# Fitting a nanobody to a RusA family endodeoxyribonuclease

How does a binder grip a surface where charged, polar and oily side chains lie close together? The target, an endodeoxyribonuclease RusA family protein from Clostridium, poses this problem on a mostly helical site. Covering oily groups is generally favorable, but each buried polar group needs a partner to replace the water it loses.

Target sequence: MIVTVEGEIVGKQRPRVCRHGTFTPKKTKDYEQLIRNNYMAQDGTFFEKGIPVQVNIKAFKRPPKSTTKKNLKLIEQGLFPWTKKIDIDNCIKSVLDALNNVAYADDGQVIKVKASKEYTLQEERIEFEVKEVKLG

Starting nanobody: DVQLVESGGGLVQAGGSLRLSCAASGFTFSDESMYWGRQAPGKGREWVSGIGSSGIYPAYASSVKGRFTISRDNAKNTLYLQMNNLKPEDTALYYCAKILGPGERRDGPLGPLYWGQGTQVTVSS

Structure prediction before any mutation:
């Protein structure tokens, strides 16, 4: 089932190192909780250890307010790519880390990931799906 | 040892209200997302509500949205569920839960969740 997480997209930031150890920035921790709570509310399937899964991710960001009318038309046509921050790998990491011990017991179960990012004129959101990989 | 102790259940007339509490110990409560689940007689487990570690991002199953309110008090290590406009179909054993940590039980009725013992809610017509 496709899970929709509305709001500003937050890519996974590297843990900060300080004199007392390593910690995850609050913004990243909060976003993982948002993803997790939406998964539980909208899907909630847990894939037991040993079950291979695929995670499909689409990130939708609103364009900057300064975007020209020409480029807004291109966005409507899917012809103006989102090539600025946030990096797609950080979006993937946010989703996968949030789902550990929620959708799957072991992140090694994730054997396939499909991901894209694009501008949207609709609400800013991330959409994702966790499904079993059927072999045969 | 992780402990989750639910209280506040009881018998209530349809349309009534109850407030459930969950006293938590054995882990850093303020670091964990917390959840409520329930199990009605003859049915499987059902996720009811969840809330982030600082009280952000409350979420609800569609069957309880608008009627139930999840909250937490991190100073008291306590999770709450305010249940209003109760219906007979809300009759169930209610559990609080957290995601399993290292060395904790790896299976449970809602996947990898650690459950408390539960508190019974019975809604009469």
């Amino acid at each position: 089932m496709i899970v929709t997480v509305e709001g500003e997209i937050v890519g996974k930031q590297r843990p900060r190192v300080c004199r007392h150890g390593t910690f995850t920035p609050k913004k990243t921790k909060d976003y993982e909780q948002l993803i997790r709570n939406n998964y539980m509310a909208q899907d909630g399937t847990f894939f037991e250890k040993g079950i291979p899964v695929q995670v499909n991710i689409k990130a939708f960001k609103r364009p900057p307010k300064s975007t020209t009318k020409k480029n807004l038309k291109l966005i409507e046509q899917g012809l103006f790519p989102w090539t600025k921050k946030i990096d797609i790998d950080n979006c993937i990491k946010s989703v996968l880390d949030a789902l550990n011990n929620v959708a799957y017991a072991d992140d090694g179960q994730v054997i396939k990931v499909k991901a894209s990012k694009e501008y949207t004129l609709q609400e800013e959101r991330i959409e994702f799906e966790v499904k079993e990989v059927k072999l045969g | 040892d992780v402990q989750l102790v639910e209280s506040g259940g009881g018998l209530v007339q349809a349309g009534g209200s109850l407030r459930l509490s969950c006293a938590a110990s054995g882990f850093t409560f303020s670091d964990e997302s917390m959840y409520w689940g329930r199990q009605a007689p003859g049915k499987g487990r059902e996720w009811v509500s969840g809330i982030g570690s600082s009280g952000i991002y409350p979420a609800y199953a569609s069957s309880v949205k608008g009627r139930f309110t999840i909250s937490r008090d991190n100073a008291k290590n306590t999770l709450y569920l305010q249940m209003n406009n109760l219906k007979p179909e809300d009759t169930a054993l209610y559990y609080c839960a957290k995601i399993l940590g290292p060395g904790e039980r790896r299976d449970g009725p809602l996947g990898p969740l650690y459950w408390g013992q539960g508190t019974q809610v019975t809604v009469s017509s």

All structures here are computed, so every effect on binding is a prediction and not a measurement. Numbering is sequential along each chain and follows no antibody scheme.

At the start, the binder's D31 in CDR1 forms a salt bridge with target K29, while CDR2 meets target D30, Q33, L34 and N37. Framework W47 rests against target M40 and A41, and CDR3 reaches target R36, M40, F46, N101 and V102. Each step makes a replacement in the parent sequence, the best binder so far, and is judged against it.

1. Binder S33, in CDR1, grazes target Q33 and R36. What does S33R do? Predicted affinity is far lower, and the parent sequence stands. The variant cannot be placed reliably on the target. A long, positive side chain may be hard to accommodate beside the target's positive R36.

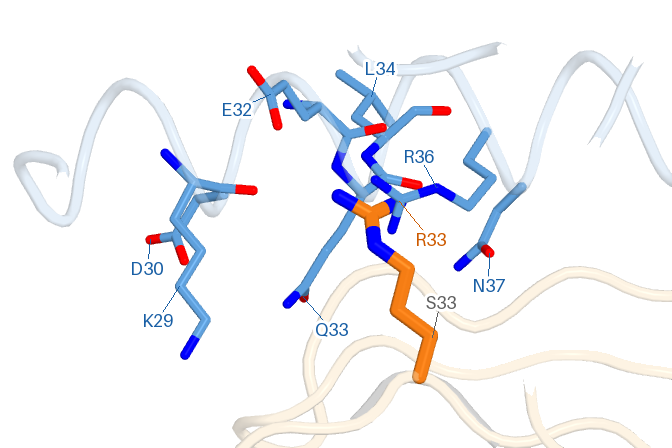
S33R, with the variant laid onto the parent's pose near target Q33, R36 and N37, showing the old side chain in gray, the new one in orange and target residues in blue. In every panel, a dashed line is a polar contact in that particular model; a bond that most other predictions lack is treated as absent in the text.

2. Binder I56, in CDR2, lies against target D30. How does its isomer fare in I56L? Predicted affinity is about the same, so isoleucine stays. Leucine makes no persistent target contact, which suggests that touching D30 from here contributes little.

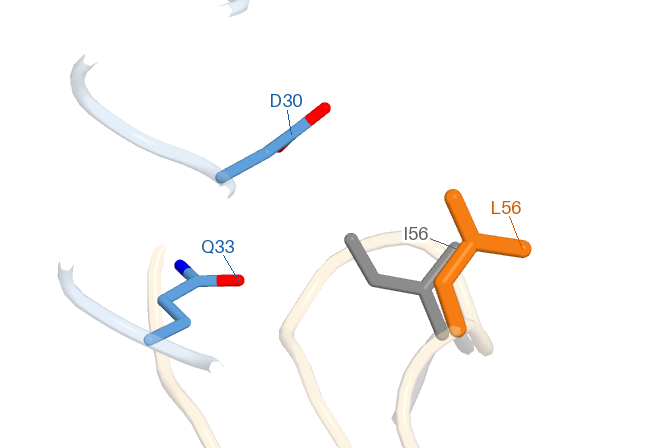
I56L beside target D30 and Q33.

3. Binder S53, in CDR2, hydrogen-bonds with target Q33, partly through backbone atoms. What follows from S53D? Predicted affinity is higher, and D53 enters the parent sequence. Aspartate keeps the hydrogen bonds, packs against target Q33 and forms a salt bridge with K29, while binder S33 gains a hydrogen bond to Q33. These gains apparently outweigh repulsion from target D30 nearby.

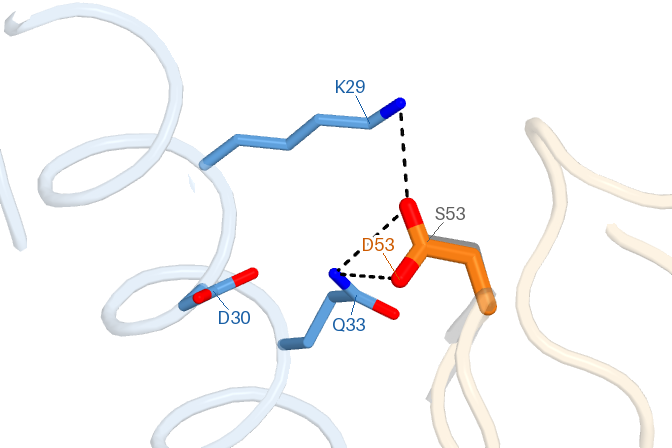
S53D with target K29, D30 and Q33.

4. Binder G52, in CDR2, only brushes target Q33 and N37. What happens with G52D? The replacement gives much lower predicted affinity and is dropped. No dependable bound arrangement emerges, perhaps because the loop needs glycine's small size or backbone freedom.

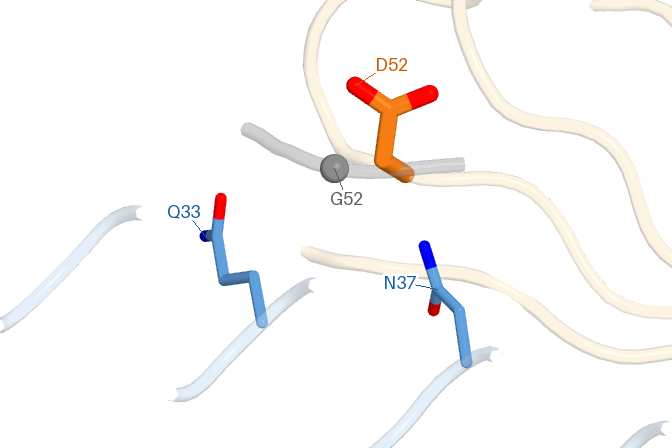
G52D near target Q33 and N37.

5. Binder G111, in CDR3, makes glancing contact with target F46. What is the effect of G111W? Predicted affinity hardly moves, and glycine is retained. Tryptophan settles against target M40, but this added contact seems to bring no net benefit.

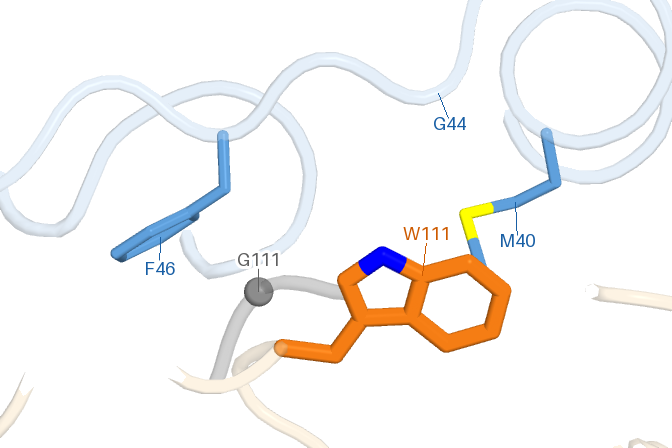
G111W with target M40, G44 and F46.

6. Binder L113, in CDR3, only skims target M40 in the current parent sequence. How does L113F compare? It has higher predicted affinity and is carried forward. Phenylalanine packs against M40. Aromatic rings often pair well with methionine, though the gain could also reflect how the surrounding loop settles.

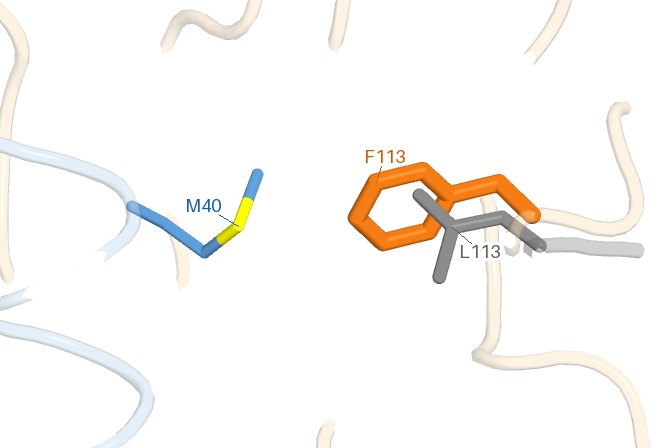
L113F beside target M40.

7. Binder D53 pairs with target K29, bonds and packs with Q33, and sits near D30. With F113 in place, what does the reversal D53S do? Predicted affinity is far lower, so aspartate remains. Serine keeps the hydrogen bonds, and binder Y35 gains one to target N37, but the salt bridge goes and neither position 53 nor binder Y57 packs against Q33. Aspartate probably supplies both charge pairing and a better seating of the loop.

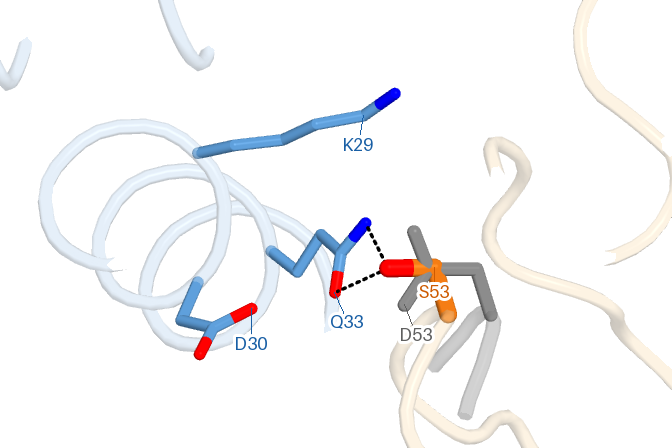
D53S with target K29, D30 and Q33.

8. Binder G50, in CDR2, lies just within reach of target N37. What comes of G50E? Much lower predicted affinity leaves the parent sequence as it is. The model finds no convincing placement, plausibly because a large, charged side chain has too little room here.

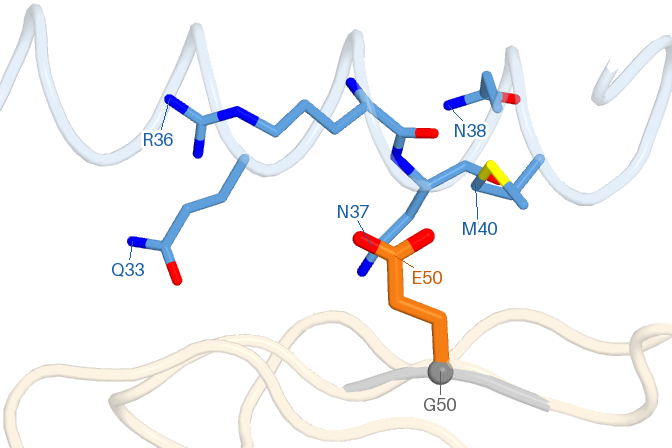
G50E, with the variant laid onto the parent's pose near target R36, N37 and M40.

9. Binder S33 now hydrogen-bonds to target Q33. What does S33M bring? Predicted affinity is higher, and M33 joins the parent sequence. Methionine trades that bond for packing against target Q33, R36 and N37, and binder G50 gains a backbone hydrogen bond to N37. A flexible, nonpolar chain likely suits the carbon-rich stems of these polar residues.

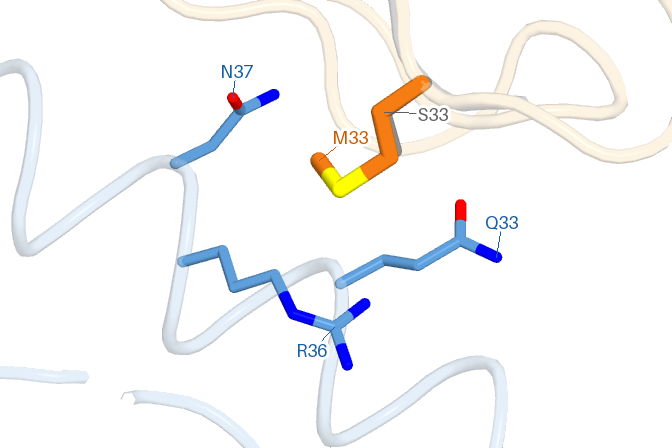
S33M among target Q33, R36 and N37.

10. Binder D53 still engages target K29 and Q33, close to D30. How does D53Y fare? Its predicted affinity is lower, and it is set aside. Tyrosine keeps the packing and backbone bond with Q33 and hydrogen-bonds to target R36. That apparently cannot repay the loss of the salt bridge, the other bond to Q33 and binder G50's bond to target N37.

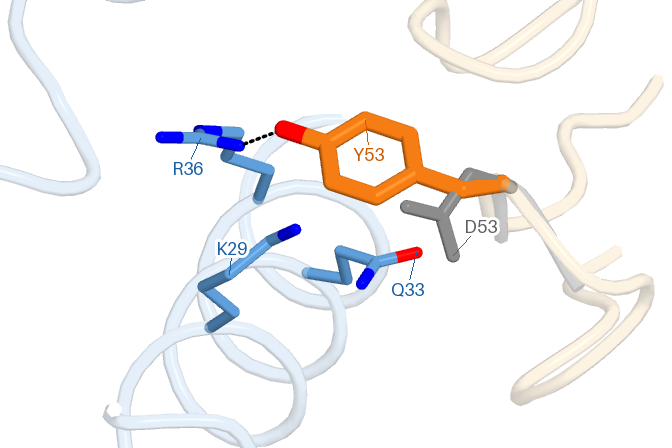
D53Y with target K29, Q33 and R36.

11. Binder Y57, in CDR2, lies across target D30, Q33 and L34, with a backbone hydrogen bond to N37. What happens when Y57F removes its hydroxyl? Predicted affinity is essentially unchanged, and tyrosine stays. Phenylalanine preserves all these contacts, so the hydroxyl appears dispensable.

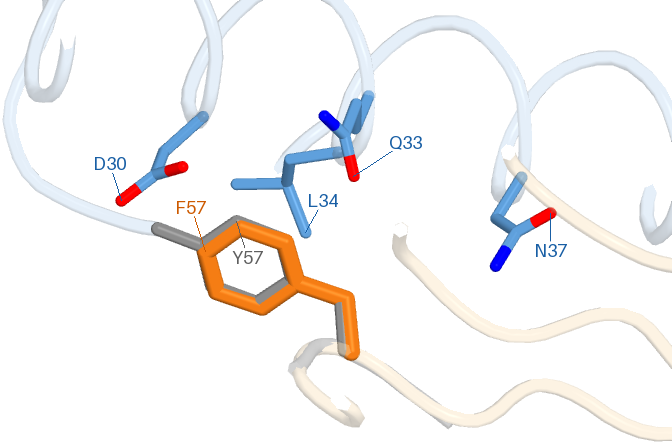
Y57F with target D30, Q33, L34 and N37.

12. Binder I51, in CDR2, has only marginal contact with target N37. What does I51V change? Predicted affinity stays about level, and the parent sequence keeps isoleucine. Valine touches N37 just as lightly, and its similar branched, nonpolar shape probably fills the same role.

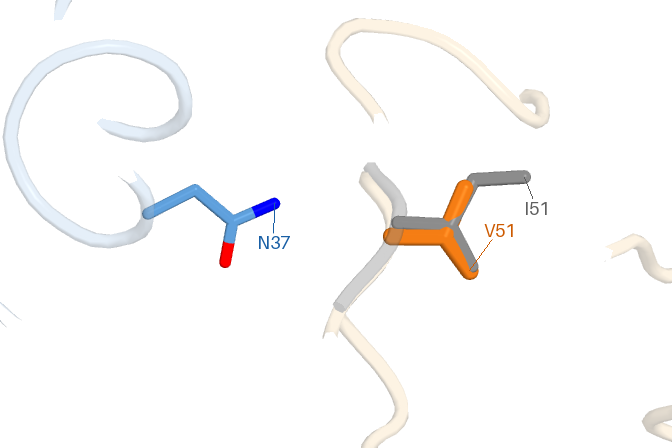
I51V near target N37.

13. Binder I56 rests against target D30. What is the result of I56T? Predicted affinity is lower, so threonine is not kept. It only grazes target Q33, and binder Y57 loses its packing on that residue. Since leucine is tolerated without a steady contact, nonpolar bulk here may serve mainly to support the neighboring ring.

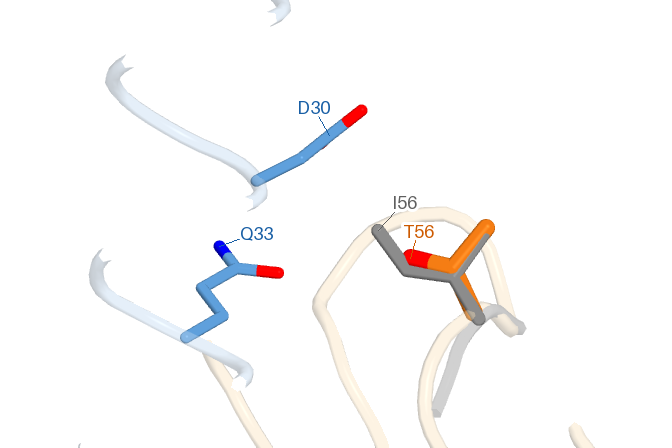
I56T beside target D30 and Q33.

14. Binder G50 now makes a backbone hydrogen bond to target N37. How does G50L turn out? Predicted affinity is far lower, and glycine remains. No reliable complex is modeled. With both glutamate and leucine disfavored, size is a likelier obstacle than charge.

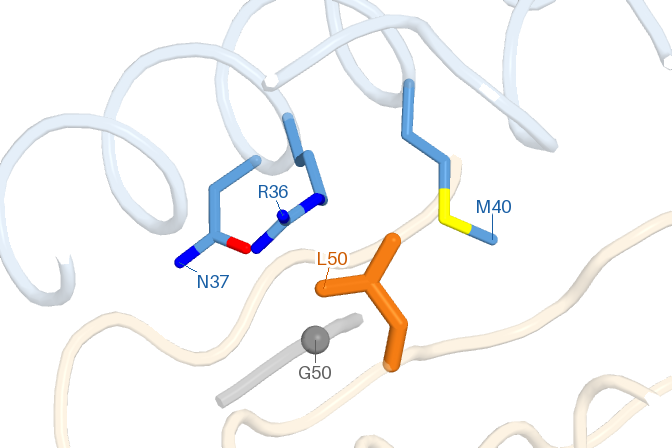
G50L near target R36, N37 and M40.

15. Binder Y57 covers target D30, Q33 and L34 and has a backbone bond to N37. What follows from Y57N? The variant is discarded, as its predicted affinity is lower. Asparagine retains the backbone bond and the L34 contact but no longer packs on D30 or Q33. The broad ring shared by tyrosine and phenylalanine seems to be what counts.

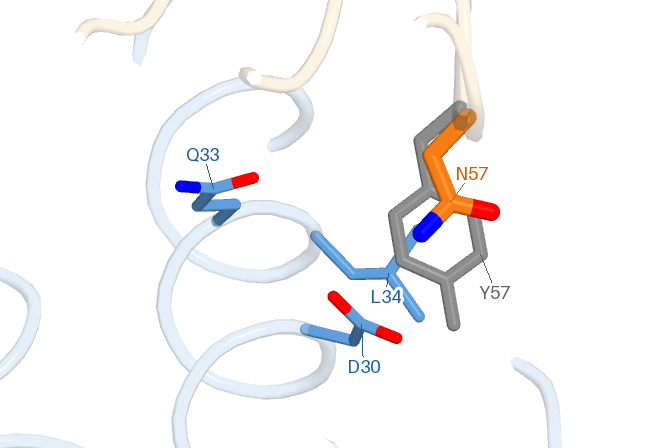
Y57N with target D30, Q33 and L34.

16. Binder M33 nestles against target Q33, R36 and N37. What does M33N do? Predicted affinity is much lower, so methionine stays. The variant has no trustworthy bound position. A short amide may be unable to reproduce the packing while also leaving polar groups buried without partners.

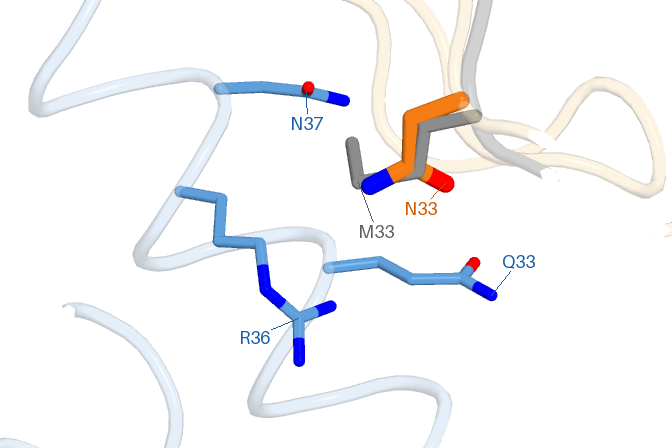
M33N among target Q33, R36 and N37.

17. Binder F113 leans on target M40. What is the effect of F113D? Predicted affinity is about the same, and phenylalanine is retained. Aspartate has no lasting target contact. Binder M33 loses its packing on target N37, as does binder P112 on target F46, while binder L100 gains packing on target N101. The contacts do not readily explain this tolerance, although CDR3 may compensate by rearranging.

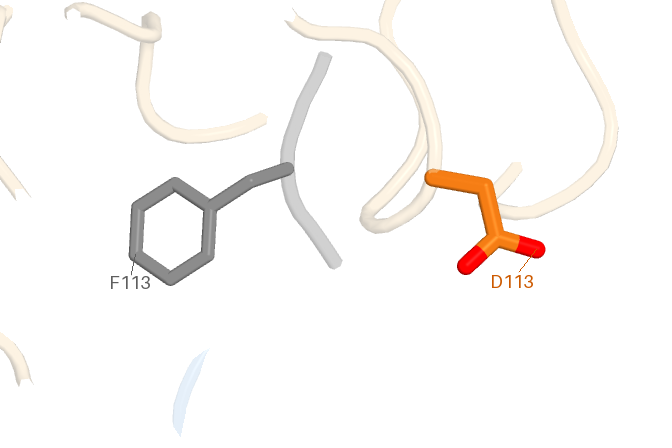
F113D, with the parent binder laid onto the new pose and no target residue near enough to draw.

18. Binder I51 lightly touches target N37. How does I51H compare? Predicted affinity is far lower, and isoleucine stays. Histidine also just brushes N37, but binder M33 and G50 lose their contacts with that residue, and binder D53 stops packing on target Q33. Despite a new hydrogen bond from binder S54 to target D30, the polar ring probably disturbs how CDR2 sits.

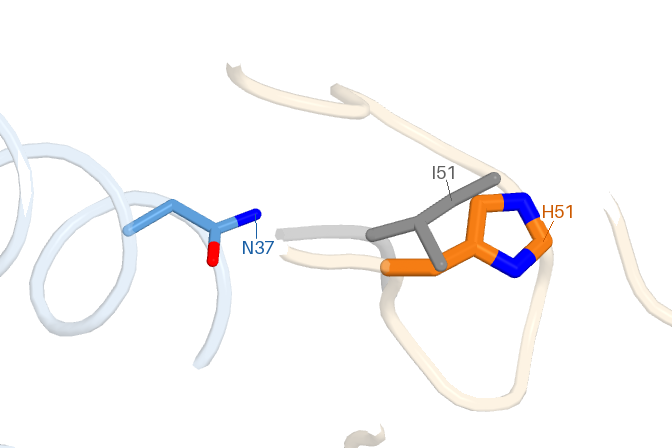
I51H near target N37.

The best design carries S33M, S53D and L113F. Its predicted affinity is far higher than that of the starting nanobody, and its interface is modeled with confidence.

Final sequence: DVQLVESGGGLVQAGGSLRLSCAASGFTFSDEMMYWGRQAPGKGREWVSGIGDSGIYPAYASSVKGRFTISRDNAKNTLYLQMNNLKPEDTALYYCAKILGPGERRDGPLGPFYWGQGTQVTVSS

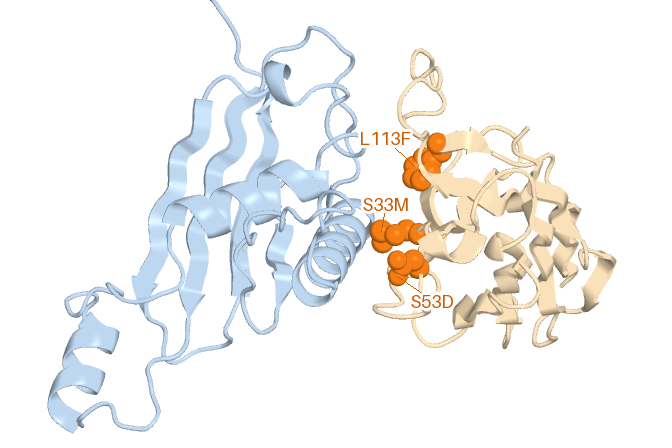
The whole final complex, with the target in pale blue, the binder in pale orange and the side chains that differ from the start as orange spheres.

What does this target want from a binder? The predictions favor a close fit of CDR1 and CDR2 along the helix bearing target Q33 and N37. On the binder, that means aspartate at 53 to pair with target K29, flexible nonpolar methionine at 33, and an aromatic ring at 57. Glycines at 50 and 52 and aliphatic side chains at 51 and 56 appear to support this fit.

Binder W47 and F113 cover target M40, while binder P112 and I99 reach the target loops around F46 and N101. The CDR3 positions tested are more forgiving: 111 accepts tryptophan, and 113 favors phenylalanine over leucine yet tolerates aspartate. The predictions argue against arginine or asparagine at binder position 33, larger residues at 50, aspartate at 52, histidine at 51, small polar residues at 56 or 57, and giving up the acid at 53.